# Edits to a nanobody against a Clostridium TIGR04540 family protein

The target is a TIGR04540 family protein from Clostridium.

Target sequence: MNNYILYPKSVVQLADEIKKLCDNYWQNNISADEVKKYIEIWARDTEFLFYNNEVKEESLNKSIKKIIGKKRINLIFTLLKK

Starting nanobody, numbered sequentially along the chain: QVQLVESGGGLVQAGGSLRLSCAASGSSSSFGPMGWYRQAPGKQRDFLAVIGSYGITEYADSVKGRFTISRDNAKNTAYLQMNSLKVEDTAVYYCAAQLRSKPFQYYWGQGTQVTVSS

Folding the sequences together gives this model.
């Protein structure tokens, strides 16, 4: 249950992993450092998650934004700033 | 044009080892994830292993502990070290890779045959 797909094959699969990651954080199952780790893994090998490698909300893939929702987006950027 | 070329396949006795190579070329963009899949006759293509450009790996449970993926970024080459081979590992092995600039678009090699005899 606590394993994440490191190299997702579709937008939906990546979005589902991001949702699971955020939900696990809210349930106190993982740390902020673990959230940052997985976001970095997903962002670094392709430009899909963040356009042009710019780690900011404006560059976040629009389909991902729609699927994961505003609360998860806010969580992610709160944690990345630290 | 992107091209992936597998090598290192062949016939090996059960319990033996093979090392597969996958050389990627034909793009000015960096390659992101590189991986290995296999397909036995009459079956779907199965995921085996993947390695990102930063060296983080993921393995299918069926090969974990026996297979090791690695890569040389300077050569755009991925490797699959296969140990303790079993007859059921007999398949055509395919390399796959993504460009960093084209998410979820996979490029595939032609495949290399691995045959494990008892």
């Amino acid at each position: 249950m606590n394993n994440y797909i490191l190299y997702p094959k579709s937008v939906v699969q990546l979005a589902d992993e991001i949702k699971k990651l955020c939900d696990n954080y809210w349930q106190n199952n993982i740390s902020a450092d673990e959230v940052k780790k997985y976001i970095e893994i997903w962002a670094r090998d392709t430009e899909f998650l963040f356009y042009n490698n710019e780690v900011k909300e404006e560059s976040l893939n629009k389909s991902i934004k729609k699927i994961i929702g505003k609360k998860r987006i806010n969580l992610i950027f709160t944690l990345l700033k630290k | 044009q992107v091209q992936l070329v597998e090598s290192g396949g062949g016939l090996v006795q059960a319990g033996g080892s093979l090392r597969l190579s996958c050389a990627a070329s034909g793009s000015s963009s960096s390659f992101g994830p590189m991986g290995w899949y296999r397909q036995a006759p009459g079956k779907q293509r199965d995921f085996l292993a993947v390695i990102g450009s930063y060296g983080i790996t993921e393995y299918a449970d069926s090969v974990k502990g026996r297979f090791t993926i690695s890569r040389d970024n300077a050569k755009n080459t991925a490797y699959l070290q296969m140990n303790s081979l079993k007859v059921e590992d007999t398949a055509v092995y395919y390399c796959a890779a993504q460009l960093r600039s084209k998410p979820f678009q996979y490029y595939w090699g032609q495949g290399t045959q691995v045959t494990v005899s008892s």

All structures and binding outcomes described here are computational predictions, and none has been measured.

## S101T

Binder S101, in CDR3, only grazes target E47. With threonine here, predicted binding is essentially unchanged, and the starting design remains the reference. T101 makes the same marginal contact, suggesting that its extra methyl adds little. Binder E58 loses a hydrogen bond to the target L6 backbone.

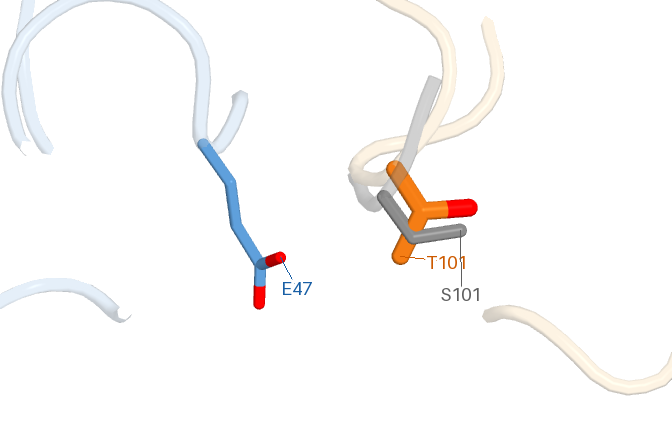
S101T beside target E47, with the old side chain gray, the new one orange and target residues blue. In every panel, a dashed line is a polar contact in that particular model; the discussion ignores those that don't recur across predictions.

## G32V and Y54H

Binder G32 in CDR1 brushes target D45, while Y54 in CDR2 lies against target R44. The pair of edits is predicted to be deleterious and is not kept. No reliable pose emerges. Histidine may cover the arginine less well, but valine could also strain CDR1.

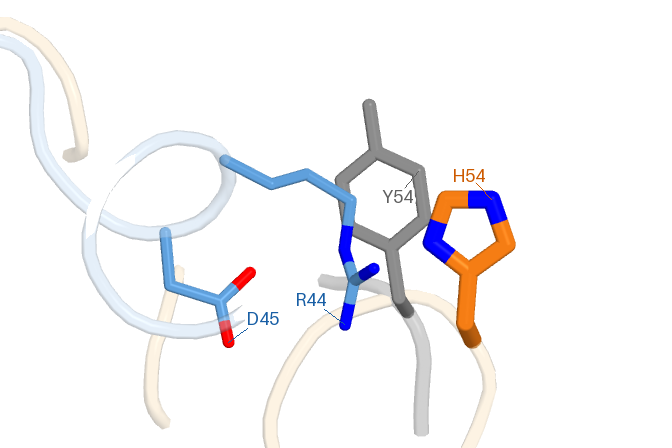
Y54H with target R44 and D45.

## S53V and P103F

Binder S53 in CDR2 hydrogen-bonds to target D45 through both backbone and side chain, and P103 in CDR3 rests on target F48. Predicted binding is improved, and this variant becomes the reference.

V53 keeps the backbone bond and replaces the hydroxyl's bond with packing against D45. F103 hardly reaches F48, but binder S101 gains backbone-to-backbone hydrogen bonds with target E47 and F48, and binder K102 meets target Y51. Binder I56 loses contact with target I41, and binder R100 loses its backbone bond to E47. A better-seated CDR3 may explain the gain, although neither edit can be credited alone.

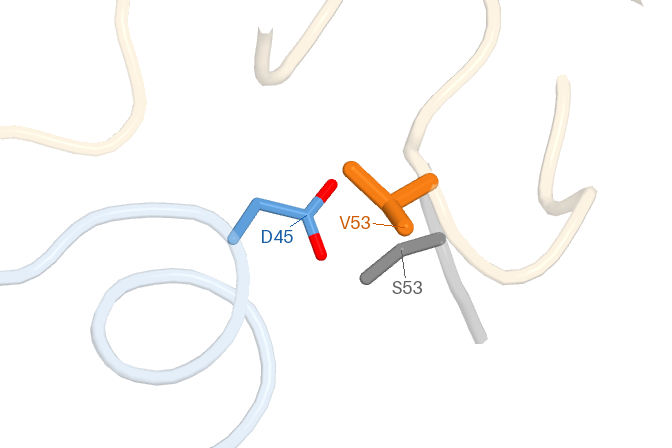
S53V with target D45.

## Y106N

The ring of binder Y106, in CDR3, lies along target K9. Asparagine is predicted to destabilize the complex greatly, so tyrosine stays. The variant cannot be placed with confidence; a short amide probably cannot cover the lysine's aliphatic stem as the ring does.

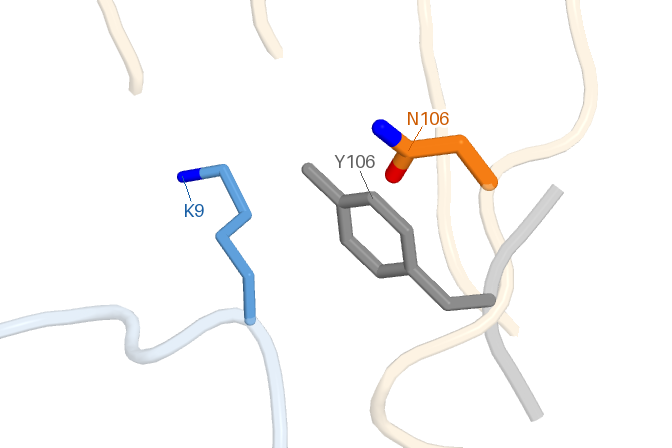
Y106N with target K9.

## Y54G and L99F

Binder Y54 contacts target R44, whereas L99 in CDR3 only skims target T46. This variant is expected to be a much weaker binder and is dropped. Its pose is uncertain. Losing the ring against R44 is a plausible cause, though added bulk at position 99 may contribute.

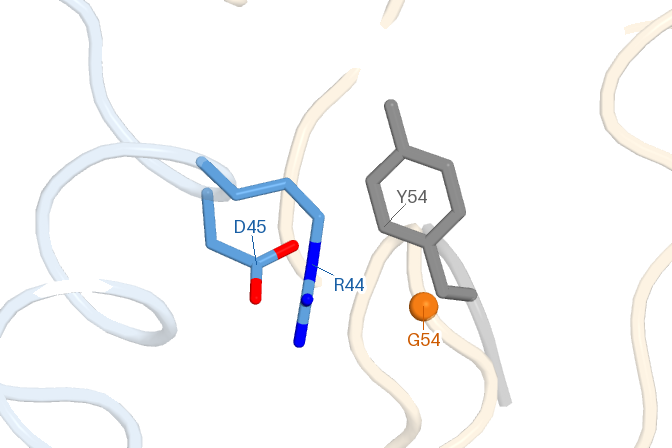
Y54G with target R44 and D45.

## P33Q

Binder P33, in CDR1, sits against target Y7 and D45. Predicted binding is sharply reduced with glutamine, and the reference stands. No dependable pose results. A longer, flexible polar chain may fit poorly where the compact proline ring meets the tyrosine.

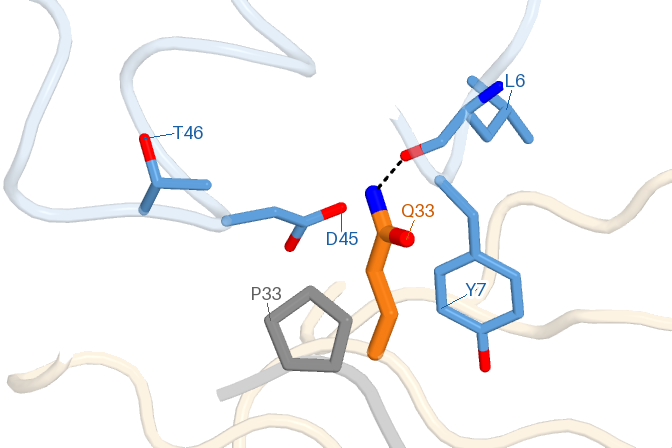
P33Q with target L6, Y7, D45 and T46.

## G52P

Binder G52, in CDR2, hydrogen-bonds through its backbone to target Y7. The edit is predicted to be strongly deleterious and is rejected. The bound arrangement is unresolved, but proline lacks an amide hydrogen and restricts the backbone, either of which could disrupt that bond.

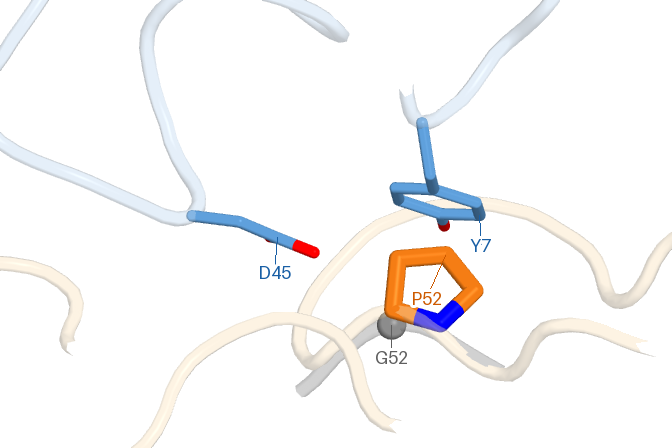
G52P laid onto the reference pose, with target Y7 and D45.

## P33R

Arginine replaces the binder proline that touches target Y7 and D45. A much weaker binder is expected, so P33 is retained. There is no trustworthy pose. Although arginine could in principle pair with D45, this result and P33Q suggest that compactness or rigidity matters more than charge.

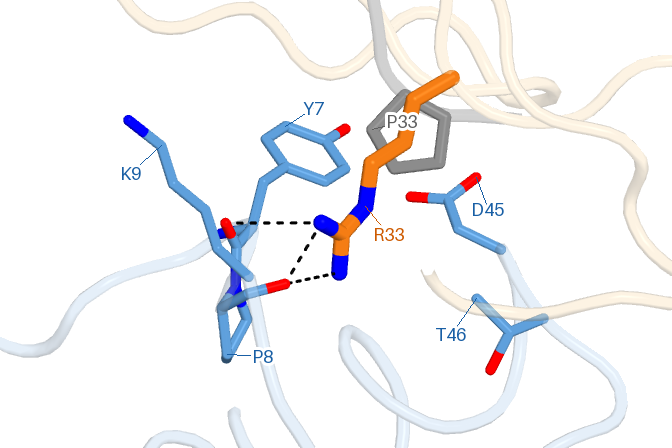
P33R with target Y7, P8, K9, D45 and T46.

## Y54K and L99G

Binder Y54 leans on target R44, and binder L99 has minimal contact with target T46. Together the edits are predicted to destabilize the complex severely, and neither is kept. The model settles on no clear pose. Lysine may be repelled by R44, while glycine may loosen CDR3.

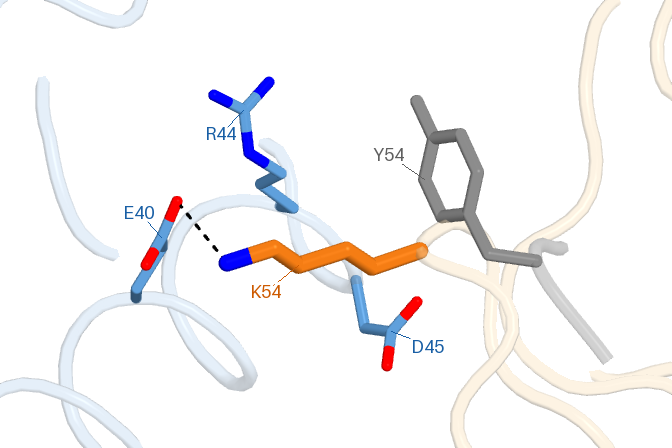
Y54K with target E40, R44 and D45.

## V50F and S101T

Binder V50 in CDR2 touches target Y7, and the binder S101 backbone pairs with those of target E47 and F48. The combination is predicted to be beneficial, and both edits enter the reference.

F50 reaches target K9 as well as Y7, and T101 preserves both backbone bonds. Binder E58 and Y106 gain hydrogen bonds to the backbones of target Y7 and P8, respectively, and binder I56 regains target I41. The larger ring plausibly fills space beside Y7. S101T was neutral earlier, but in a different background, so its share is uncertain.

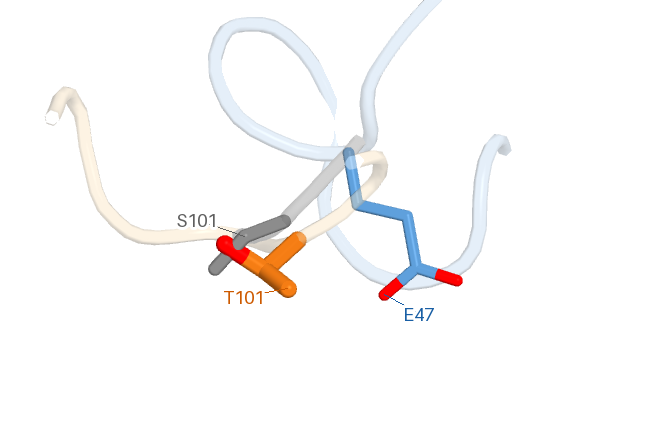
S101T with target E47.

## F50Y

This edit adds a hydroxyl to binder F50, which contacts target Y7 and K9. Predicted binding is greatly reduced, and phenylalanine stays. No reliable pose is available, but a site that accepts valine and phenylalanine may lack room or a hydrogen-bond partner for the polar tip.

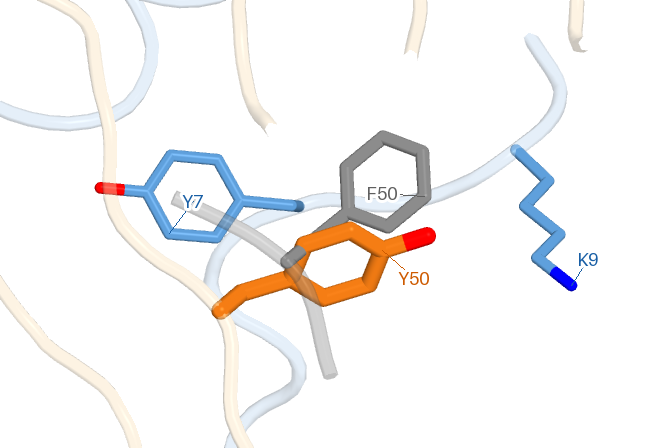
F50Y with target Y7 and K9.

## I56L

Binder I56, in CDR2, rests against target I41 and hydrogen-bonds through its backbone to target Y7. Leucine is predicted to stabilize the complex and is carried forward. L56 keeps both interactions and adds packing against target L6. Moving the branch point outward probably lets one side chain reach both hydrophobic residues.

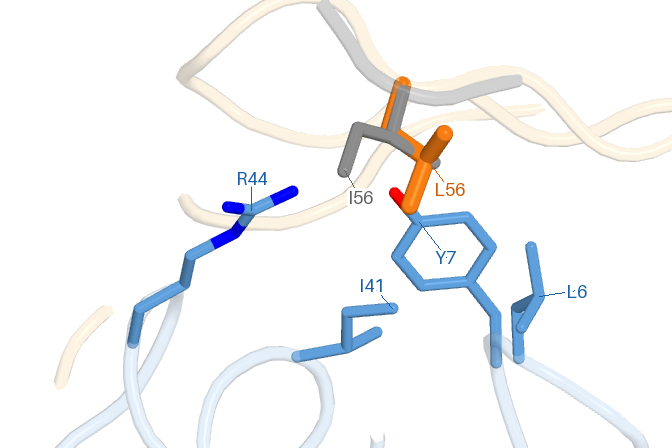
I56L with target L6, Y7, I41 and R44.

## L99I and Y106F

Binder L99 grazes target T46, while binder Y106 lies along target K9 and hydrogen-bonds to the target P8 backbone. The variant is expected to be a weaker binder and is set aside.

I99 remains peripheral, and F106 has no persistent target contact. Binder F104 gains target P8 but loses target V11. The tyrosine hydroxyl may hold its ring in place, although the two edits are not separated.

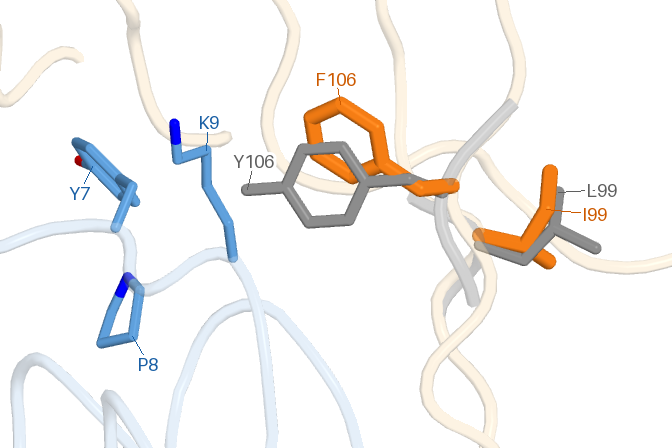
Y106F and L99I with target Y7, P8 and K9.

## R100E and F104W

In CDR3, binder R100 contacts target D45, and binder F104 spans target K9, S10, V11 and F48. These edits are predicted to be highly deleterious, leaving the reference as it is. The pose is undetermined. Glutamate may repel D45, and tryptophan may be too large for the phenylalanine's site.

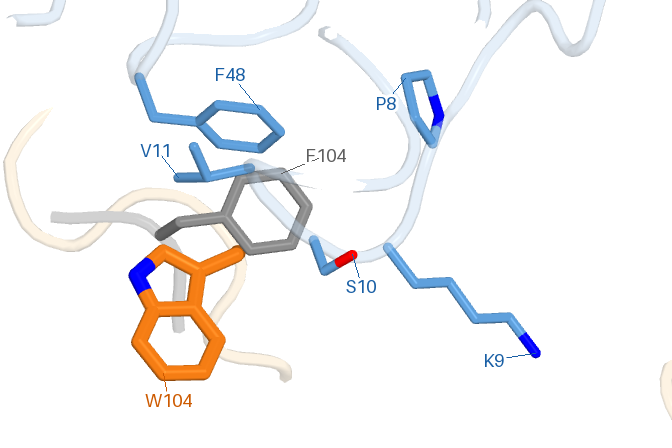
F104W with target P8, K9, S10, V11 and F48.

## R100N and Y106W

Binder R100 lies against target D45, and binder Y106 engages target P8 and K9. Predicted binding is much reduced, so both edits are discarded. No convincing pose is found. Losing the positive charge near D45, the hydroxyl that bonds to P8, or both could be responsible.

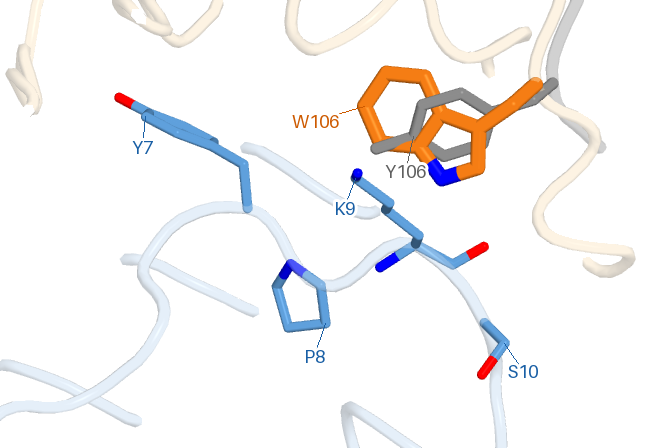
Y106W with target Y7, P8, K9 and S10.

## F50V

Binder F50, which in the current reference packs against target Y7, reverts to valine. The reversion is predicted to destabilize the complex, and F50 is kept. V50 still touches Y7, but binder E58 loses its packing against target I5 and Y7. This single edit isolates a benefit of phenylalanine, which may partly lie in supporting neighboring contacts.

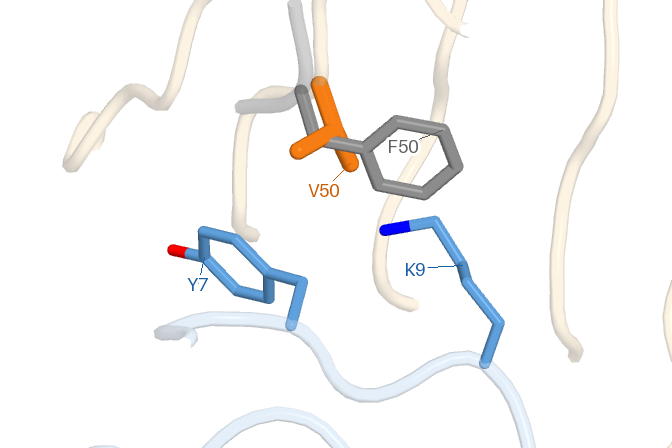
F50V with target Y7 and K9.

## F104K

Binder F104 nestles among target K9, S10, V11 and F48. With lysine, the nanobody is expected to be a far weaker binder, and the edit is not adopted. Its placement is uncertain, but a charged chain probably suits neither the nonpolar V11 and F48 nor the positive K9.

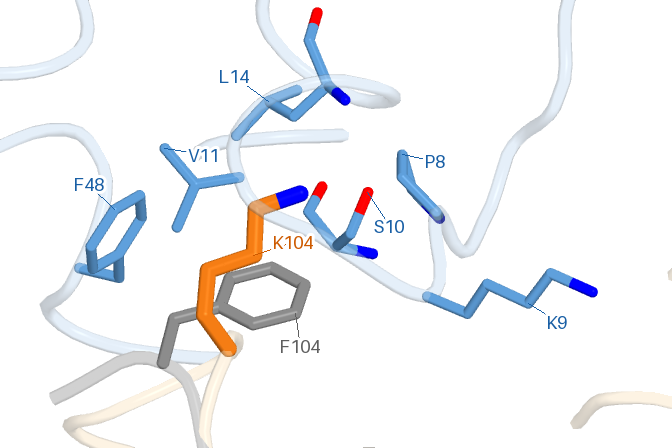
F104K laid onto the reference pose, with target P8, K9, S10, V11, L14 and F48.

## G52I and L99M

The binder G52 backbone bonds to target Y7, and binder L99 scarcely meets target T46. The pair is predicted to be strongly deleterious and is not retained. No dependable pose emerges. Taken with G52P, the result suggests that position 52 needs glycine's small size or backbone freedom, though L99M may contribute.

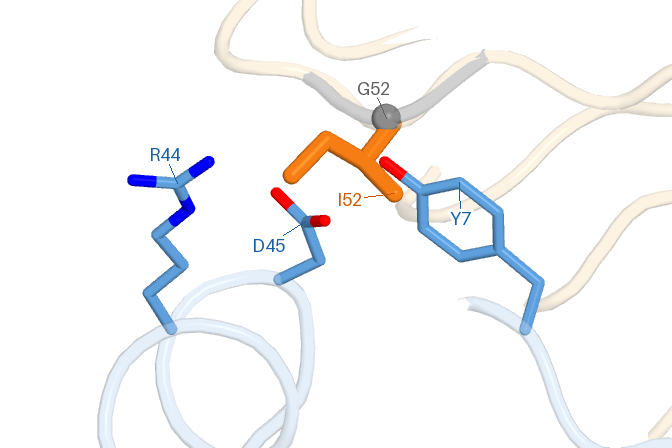
G52I laid onto the reference pose, with target Y7, R44 and D45.

## The final design and what the target favors

The best design carries V50F, S53V, I56L, S101T and P103F. Its predicted binding is greatly improved over the start, and its interface is modelled with confidence.

Final sequence: QVQLVESGGGLVQAGGSLRLSCAASGSSSSFGPMGWYRQAPGKQRDFLAFIGVYGLTEYADSVKGRFTISRDNAKNTAYLQMNSLKVEDTAVYYCAAQLRTKFFQYYWGQGTQVTVSS

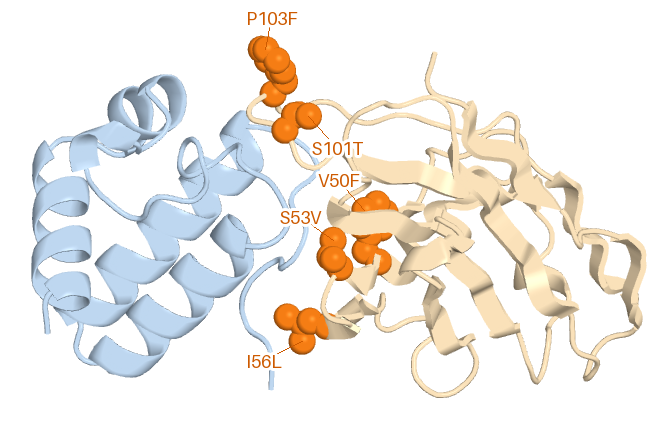
The final complex, with the target pale blue, the binder pale orange and side chains that differ from the start as orange spheres.

The predictions favor a close fit around the target loop from I5 to S10, especially Y7. On the binder, this means compact P33, glycine at 52, a nonpolar ring at 50 and leucine at 56 bridging target L6 and I41, with binder E58 bonding to the loop's backbone. In CDR3, they favor phenylalanine at 104 against target V11 and F48, and tyrosine at 106 to engage target P8 and K9.

Along target R44 to F48, binder V53, Y54 and R100 supply packing, and binder T101 supplies backbone hydrogen bonds. The apparent preferences for valine at 53, tyrosine at 54 and arginine at 100 rest only on paired edits.

The predictions disfavor long polar chains at binder position 33, replacing G52, a hydroxyl on the ring at 50, lysine at 104 and replacing Y106. They favor modest nonpolar adjustments that extend packing while preserving the hydrogen bonds around target Y7.